Antibody Fv variants against fluorescence recovery protein from Mesorhizobium

Target sequence: MNDSSWSASEKKLARHAFDKALEAALAKTMAEFKSKASAVTVPSQMWELEAYLREQRRDIDRTFDYRYSQLLYVFTHLIRAGCLDEKLLAGLSQDKRDVIRRDLAFAAGRPASG

Starting Fv, with VH and VL each numbered sequentially: VH: EVQLVQSGAEVKKPGASVKVSCKASGYDFLVNYMHWVRQAPGQGLEWIGYIEPLFGLTTYRRKFQGRVTMTADTSTSTVYMELSSLRSEDTAVYYCARQPRSSLELDYWGQGTLVTVSS VL: DVQVTQSPSSLSASVGDRVTITCRSSQSLLYEDGIILLSWYLHKPGKAPQLLIYEASNRASGVPDRFSGSGSGTDFTLTISSLQPEDFATYYCQQASNSQLTFGQGTKVEIK

Predicted structure:
Amino acid sequence: MNDSSWSASEKKLARHAFDKALEAALAKTMAEFKSKASAVTVPSQMWELEAYLREQRRDIDRTFDYRYSQLLYVFTHLIRAGCLDEKLLAGLSQDKRDVIRRDLAFAAGRPASG
Amino acid sequence: EVQLVQSGAEVKKPGASVKVSCKASGYDFLVNYMHWVRQAPGQGLEWIGYIEPLFGLTTYRRKFQGRVTMTADTSTSTVYMELSSLRSEDTAVYYCARQPRSSLELDYWGQGTLVTVSS
Amino acid sequence: DVQVTQSPSSLSASVGDRVTITCRSSQSLLYEDGIILLSWYLHKPGKAPQLLIYEASNRASGVPDRFSGSGSGTDFTLTISSLQPEDFATYYCQQASNSQLTFGQGTKVEIK
């Protein structure tokens, strides 16, 4: 899916889903940061927290790279991470939803008879 | 055209490590899974694990956990599988195989790399 | 983990014969949206495995019509309607669930 197969409405929907997932990822990181900060009791733990934030920023920058050729797989990753509600993608075409569902089926391992 | 080209045969002693490469071309390397599967002489196919190159996420069969490491070099579209603490029963042909994220099967396979472990 | 077991382990057949191979899974391979996590491969010595059937019943590109797959849930069948000389090989079923792949033990189809 790395061509102009995205309709204008799909591009808008995809941008919205991407932005909501970024909000969720940043909220998660901020909550973890607050928890770690409140647990600091010695100065060296401040430098551990700095290293934590650097790593989190690298992970966010790598994940949130908006390119259409990768976007469906970014979305699958974000759903697995609990940062994106799959319902936000319901407006995508059937072929795009099928790509996401098949990737999730492999990773999630949910049998139909469950 | 999708192609998976593997590194050449290896001969190793017990206790050594081996690193097999798989260079991909003809598709979007980052957004497809790469699996490793082996076949020992007289045996069936045995799945080892996979890597997802976009995020570097790996999953290994439990039997190989702690002995196998898969990595991806995105600049060369190459996946590596390293198997450590080699034993004679690790003698096998090792294949890389692509799983497209739009489907759940291994649709393209490398030519295989023979790894022989002998004293 | 999910296991798949093939039957028979080997068989002898002549060109033109109808061949049936079964694969049984320890858990259902039918996913919520009708996705079936079962594939079939052909493997000849000295060559890479070749995908034949994906999602239980879909022929891969370039696979002849004589190959067909069927099955639901836990029981799957590969059928070769009229065996050709190039079909003498070992056949494997493979499941793909829980981020794991498991191959059956293989079925060797030999010339009678």
């Amino acid at each position: 899916m790395n061509d102009s197969s995205w309709s204008a409405s799909e591009k808008k929907l995809a941008r919205h889903a991407f932005d909501k997932a970024l909000e969720a990822a940043l909220a998660k990181t901020m909550a973890e940061f607050k928890s770690k900060a409140s647990a600091v009791t010695v100065p060296s733990q401040m430098w551990e927290l700095e290293a934590y934030l650097r790593e989190q920023r690298r992970d966010i920058d790598r994940t949130f790279d908006y390119r259409y050729s990768q976007l469906l797989y970014v979305f699958t990753h974000l759903i697995r991470a609990g940062c994106l509600d799959e319902k936000l993608l319901a407006g995508l075409s059937q072929d795009k939803r099928d790509v996401i569902r098949r990737d999730l089926a492999f990773a999630a391992g949910r049998p139909a008879s469950g | 055209e999708v192609q998976l080209v593997q590194s050449g045969a290896e001969v190793k002693k017990p206790g050594a490590s081996v690193k097999v490469s798989c260079k991909a071309s003809g598709y979007d390397f980052l957004v497809n899974y790469m699996h490793w599967v082996r076949q020992a002489p007289g045996q069936g196919l045995e799945w080892i694990g996979y890597i997802e190159p976009l995020f570097g996420l790996t999953t290994y069969r439990r039997k190989f956990q702690g002995r196998v490491t898969m990595t991806a070099d995105t600049s060369t579209s190459t996946v590596y599988m390293e198997l450590s603490s080699l034993r004679s029963e690790d003698t096998a042909v090792y294949y890389c195989a692509r799983q497209p994220r739009s489907s759940l099967e291994l649709d393209y396979w490398g030519q295989g790399t023979l790894v022989t472990v002998s004293s | 983990d999910v296991q798949v077991t093939q039957s028979p382990s080997s068989l002898s057949a002549s060109v033109g014969d109808r061949v049936t191979i079964t694969c049984r899974s320890s858990q259902s391979l039918l996913y919520e949206d009708g996705i079936i996590l079962l594939s079939w491969y052909l493997h000849k010595p000295g060559k890479a495995p070749q995908l034949l059937i994906y999602e239980a019943s879909n022929r891969a590109s370039g696979v002849p019509d004589r190959f067909s797959g069927s099955g639901s849930g836990t029981d799957f069948t590969l059928t070769i309607s009229s065996l050709q000389p190039e079909d003498f090989a070992t056949y494997y079923c493979q499941q793909a669930s829980n981020s794991q792949l498991t191959f059956g033990q293989g079925t060797k189809v030999e010339i009678k």

All structures and binding effects described here are computed, and none is measured.

1. VH L54F is likely to be highly detrimental to binding relative to the starting design, which remains the running best. Leu54, in CDR-H2, only grazes target Arg62, Gln70, Tyr73 and Val74. The phenylalanine variant has no reliably modelled pose, so the cause is uncertain, but a rigid ring may not fit here.

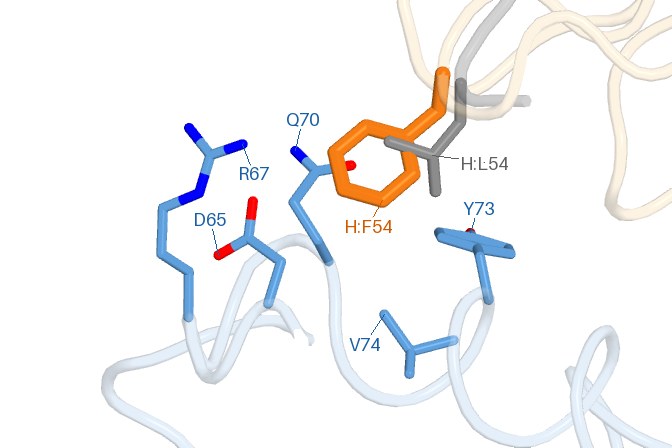
VH L54F, with the old side chain in gray, the new one in orange, and target Asp65, Arg67, Gln70, Tyr73 and Val74 in blue. These views use one predicted model apiece and draw its polar contacts as dashes; some don't hold up in repeat predictions, and the text doesn't count them.

2. Predicted affinity after VH R101K turns out about the same, so the mutation is not kept. In CDR-H3, Arg101 rests against target Tyr73 and Asp103 and forms a salt bridge with the aspartate, but also sits near the like charge of target Arg80. Lysine keeps the packing and loses both charge interactions, which may roughly cancel.

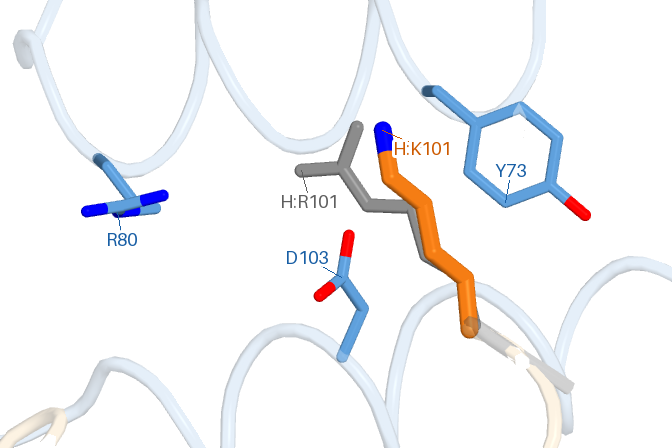
VH R101K beside target Tyr73, Arg80 and Asp103.

3. For this binder, VL I35E is predicted to hinder binding and is dropped. Ile35, in CDR-L1, lies against target Arg102. Glutamate might seem a natural partner for arginine, but this variant cannot be placed with confidence. It may sacrifice useful nonpolar contact, or add excess negative charge where VL Asp33 and Glu55 already pair with target arginines.

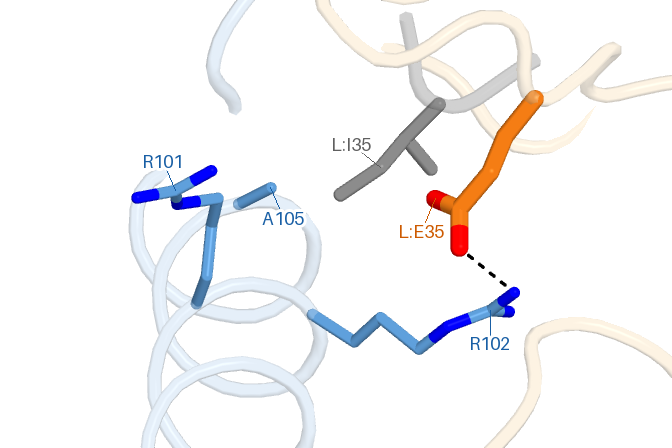
VL I35E beside target Arg101, Arg102 and Ala105.

4. The VH V31Y variant is expected to be less able to bind the target, so valine stays. Val31, in CDR-H1, sits against target Gln70 and Tyr73. There is no dependable pose for the tyrosine variant, although a plausible reading is that its ring needs more room than this spot offers.

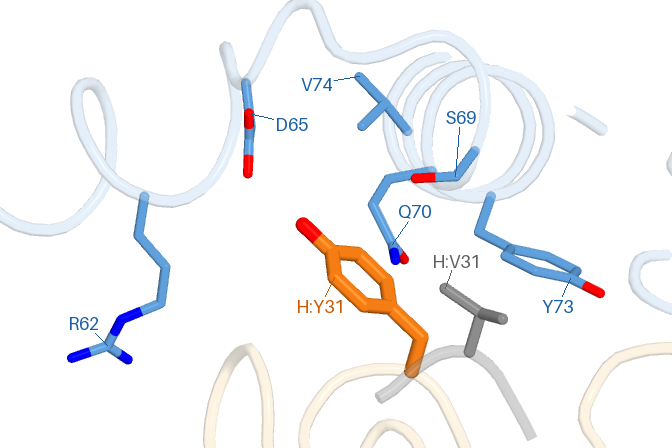
VH V31Y with nearby target residues, including Ser69, Gln70 and Tyr73.

5. VH R101F makes the predicted hold on the target much tighter and becomes the running best. Phenylalanine gives up the salt bridge to target Asp103, but still contacts that residue and Tyr73, and adds target Leu72 and Val99. Nearby, VH Tyr33 now meets target Tyr73, while VH Glu52 gains a hydrogen bond to that tyrosine and a salt bridge to target Arg80. Since lysine brought no gain, this patch appears to prefer a hydrophobic ring to a positive charge.

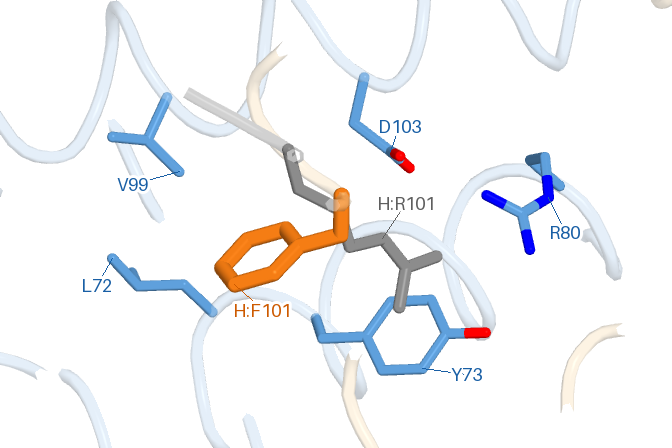
VH R101F among target Leu72, Tyr73, Arg80, Val99 and Asp103.

6. VH L54R is likely neutral for binding relative to the running best and is not carried forward. Arginine preserves leucine's contact with target Tyr73, hydrogen-bonds to target Gln70 and the Arg62 backbone, and forms a salt bridge with target Asp65. However, it approaches positively charged target Arg67, and the contacts of VH Val31 with target Gln70 and VH Phe55 with target Val74 disappear. Gains and losses may balance, and flexibility could explain why arginine is tolerated where phenylalanine is not.

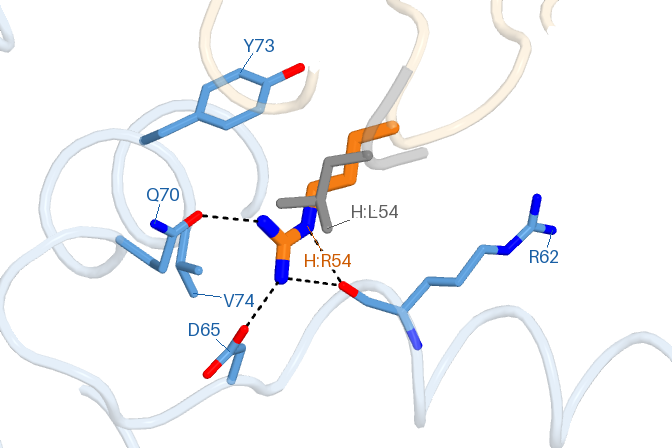
VH L54R near target Arg62, Asp65, Gln70, Tyr73 and Val74.

7. Computed affinity following VL L30V is essentially unchanged, and leucine stays. Leu30, in CDR-L1, touches target Ala112 and shares a backbone hydrogen bond with it, whereas valine makes no consistent contact. That link may be worth little, or a new hydrogen bond from the VH Leu54 backbone to target Arg62 may compensate.

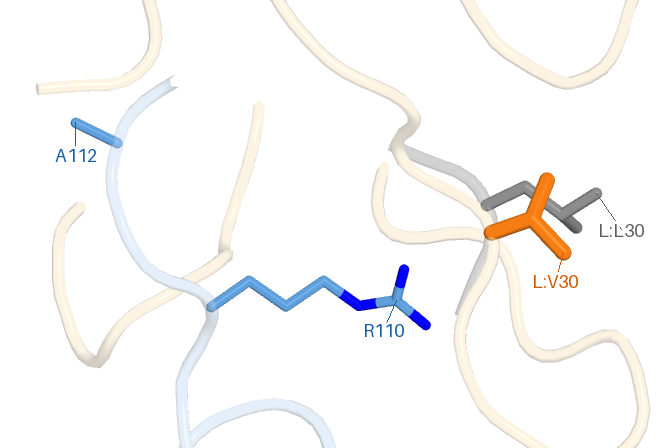
VL L30V beside target Arg110 and Ala112.

8. VH D28W is predicted to hinder binding severely and is discarded. Asp28, in CDR-H1, only brushes target Ser69, and the tryptophan variant yields no trustworthy pose. So faint a contact does not explain so large a loss. Replacing a small acid with a bulky ring might obstruct the target or disturb the loop.

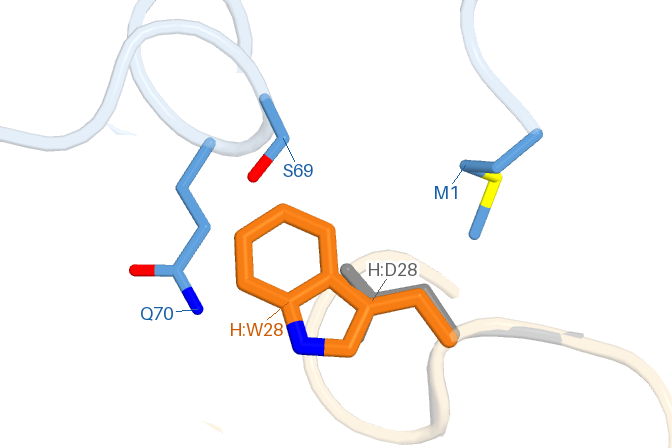
VH D28W overlaid on the earlier design's pose, with target Met1, Ser69 and Gln70.

9. The VL L101M variant is expected to bind about as well as the running best, which stands. Both side chains at this CDR-L3 position press against target Phe106, consistent with their similar size and hydrophobicity. VL Glu32 gains salt bridges to target Arg101 and Arg110, with no evident net benefit.

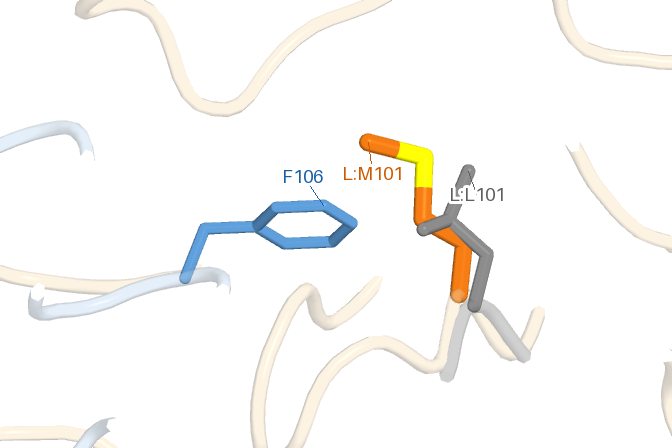
VL L101M beside target Phe106.

10. VH L30N leaves the modelled hold about as it was and is not retained. Leucine and asparagine alike only skim target Gln70 and Tyr73 from CDR-H1, which probably explains why polarity matters little here. Contacts shift elsewhere, including the loss of the bond between VL Leu30 and target Ala112, without apparent cost.

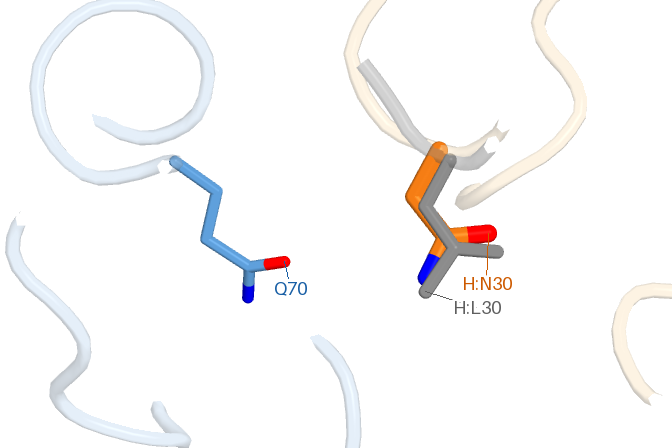
VH L30N beside target Gln70.

11. VL S99N is likely neutral for binding, so the running best keeps serine. Either residue in this CDR-L3 position makes a backbone-to-backbone hydrogen bond with target Phe106. Asparagine replaces serine's hydrogen bond to the target Ala107 backbone with simple packing. The swap may be tolerated because the main-chain link survives.

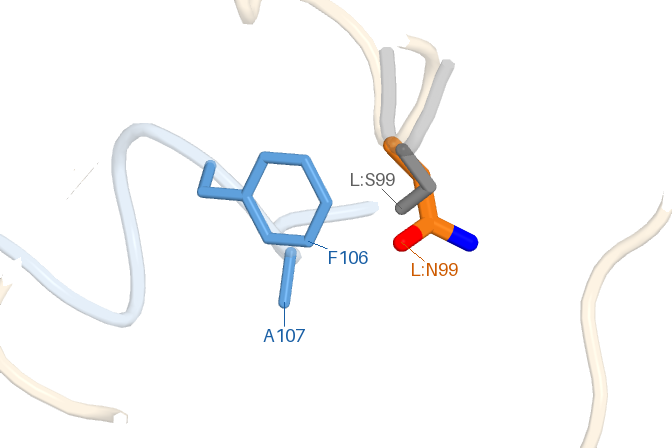
VL S99N beside target Phe106 and Ala107.

12. Predicted affinity after VH G56E turns out higher, and the mutation joins VH R101F in the running best. Gly56, in CDR-H2, has no persistent contact with the target. Glutamate lies along target Arg62 and forms a salt bridge with it. The benefit probably comes from adding a complementary charge without displacing existing contacts.

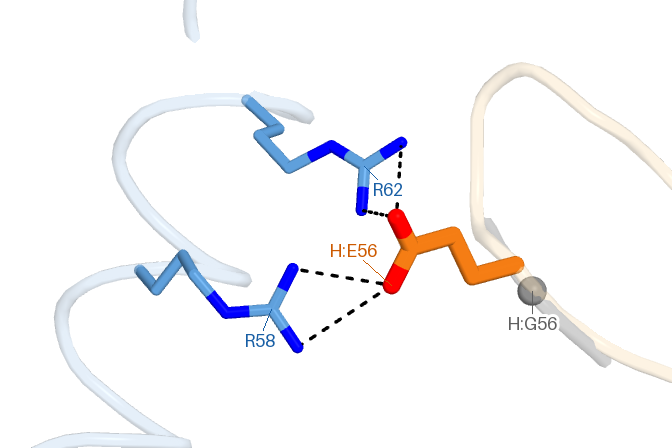
VH G56E beside target Arg58 and Arg62.

13. For this binder, VL I35V is computed to be binding-neutral, and isoleucine stays. In the running best, Ile35 contacts target Arg101, Arg102 and Ala105, while the shorter valine reaches only Ala105. Taken with the glutamate result, this suggests that nonpolar character matters more here than reach.

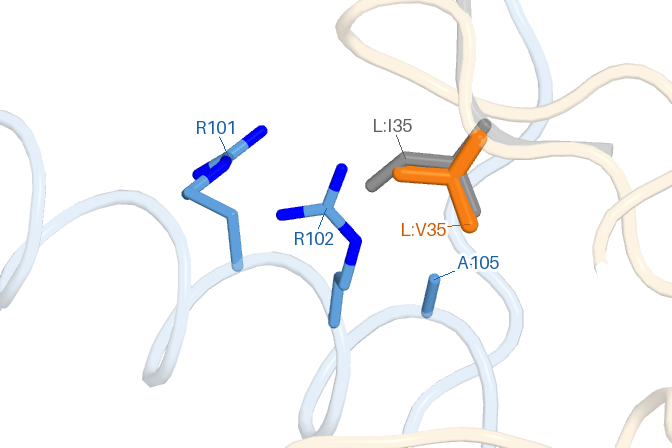
VL I35V beside target Arg101, Arg102 and Ala105.

14. The VH S102G variant is expected to be better able to bind the target and becomes the running best. Ser102, in CDR-H3, leans on target Val99, whereas glycine makes only glancing contact with target Val99 and Arg102. The gains appear elsewhere: the VH Asn32 backbone hydrogen-bonds to target Tyr73, and VH Tyr33 settles against target Asp103. Glycine's small size or backbone freedom may let the neighboring loop seat more closely.

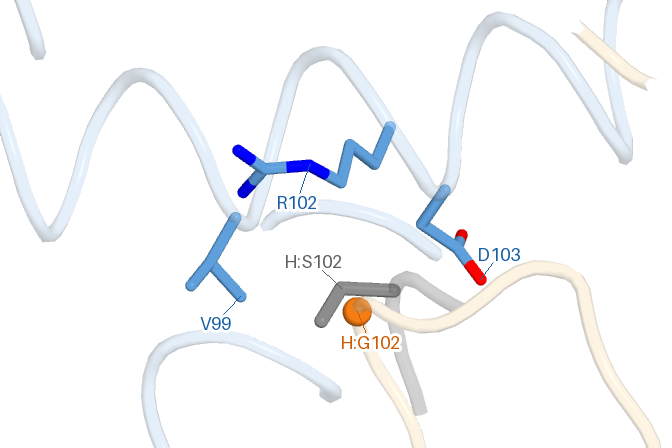
VH S102G near target Val99, Arg102 and Asp103.

15. VH F55N loosens the predicted hold versus the running best and is not kept. Phe55, in CDR-H2, spreads across target Thr63, Tyr73, Val74 and His77, while asparagine offers only a hydrogen bond to His77. VH Glu56 also loses target Arg62, and VH Asn32 loses its bond to target Tyr73. The ring seems both to cover this surface and to position its neighbors.

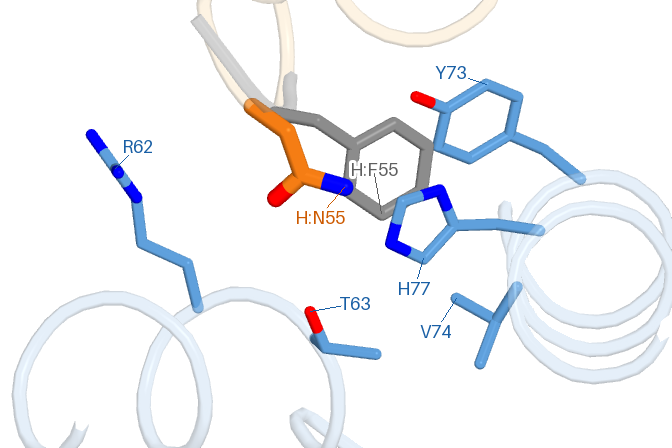
VH F55N among target Arg62, Thr63, Tyr73, Val74 and His77.

The best design overall carries VH R101F, G56E and S102G, and is predicted to bind far better than the start: VH: EVQLVQSGAEVKKPGASVKVSCKASGYDFLVNYMHWVRQAPGQGLEWIGYIEPLFELTTYRRKFQGRVTMTADTSTSTVYMELSSLRSEDTAVYYCARQPFGSLELDYWGQGTLVTVSS VL: DVQVTQSPSSLSASVGDRVTITCRSSQSLLYEDGIILLSWYLHKPGKAPQLLIYEASNRASGVPDRFSGSGSGTDFTLTISSLQPEDFATYYCQQASNSQLTFGQGTKVEIK

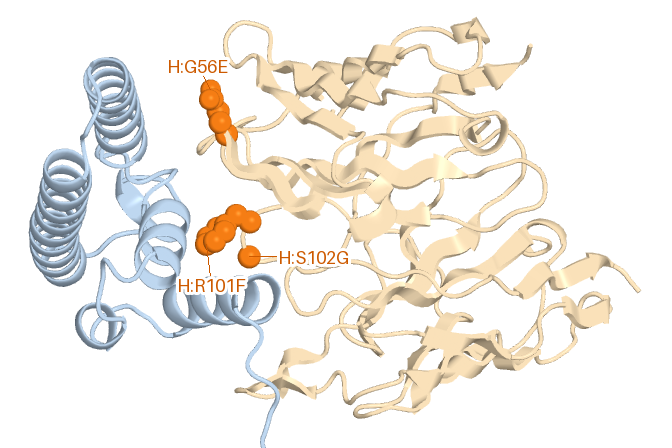
The final complex, with the target in pale blue, the binder in pale orange, and side chains that differ from the start as orange spheres.

Against this target, the predictions favor hydrophobic rings around target Tyr73: VH Phe101 reaching toward target Leu72 and Val99, and VH Phe55 toward target Val74 and His77. They also favor glycine at VH 102. Target Phe106 forms another hub, surrounded by VH Tyr33, Tyr50, Gln99 and Leu104 and VL Ala96 and Leu101, with methionine tolerated at the last.

Acidic side chains suit the target's arginines. In the final model, VH Glu56 pairs with target Arg58 and Arg62, VH Glu52 with target Arg80, VL Asp33 with target Arg101, and VL Glu55 with target Arg102. VL 35, however, does better with isoleucine or valine than with glutamate, despite the arginines beside it.

The predictions argue against a positive charge at VH 101, a small polar residue at VH 55, and bulky aromatics at VH 28, 31 and 54, even where the existing contact is light.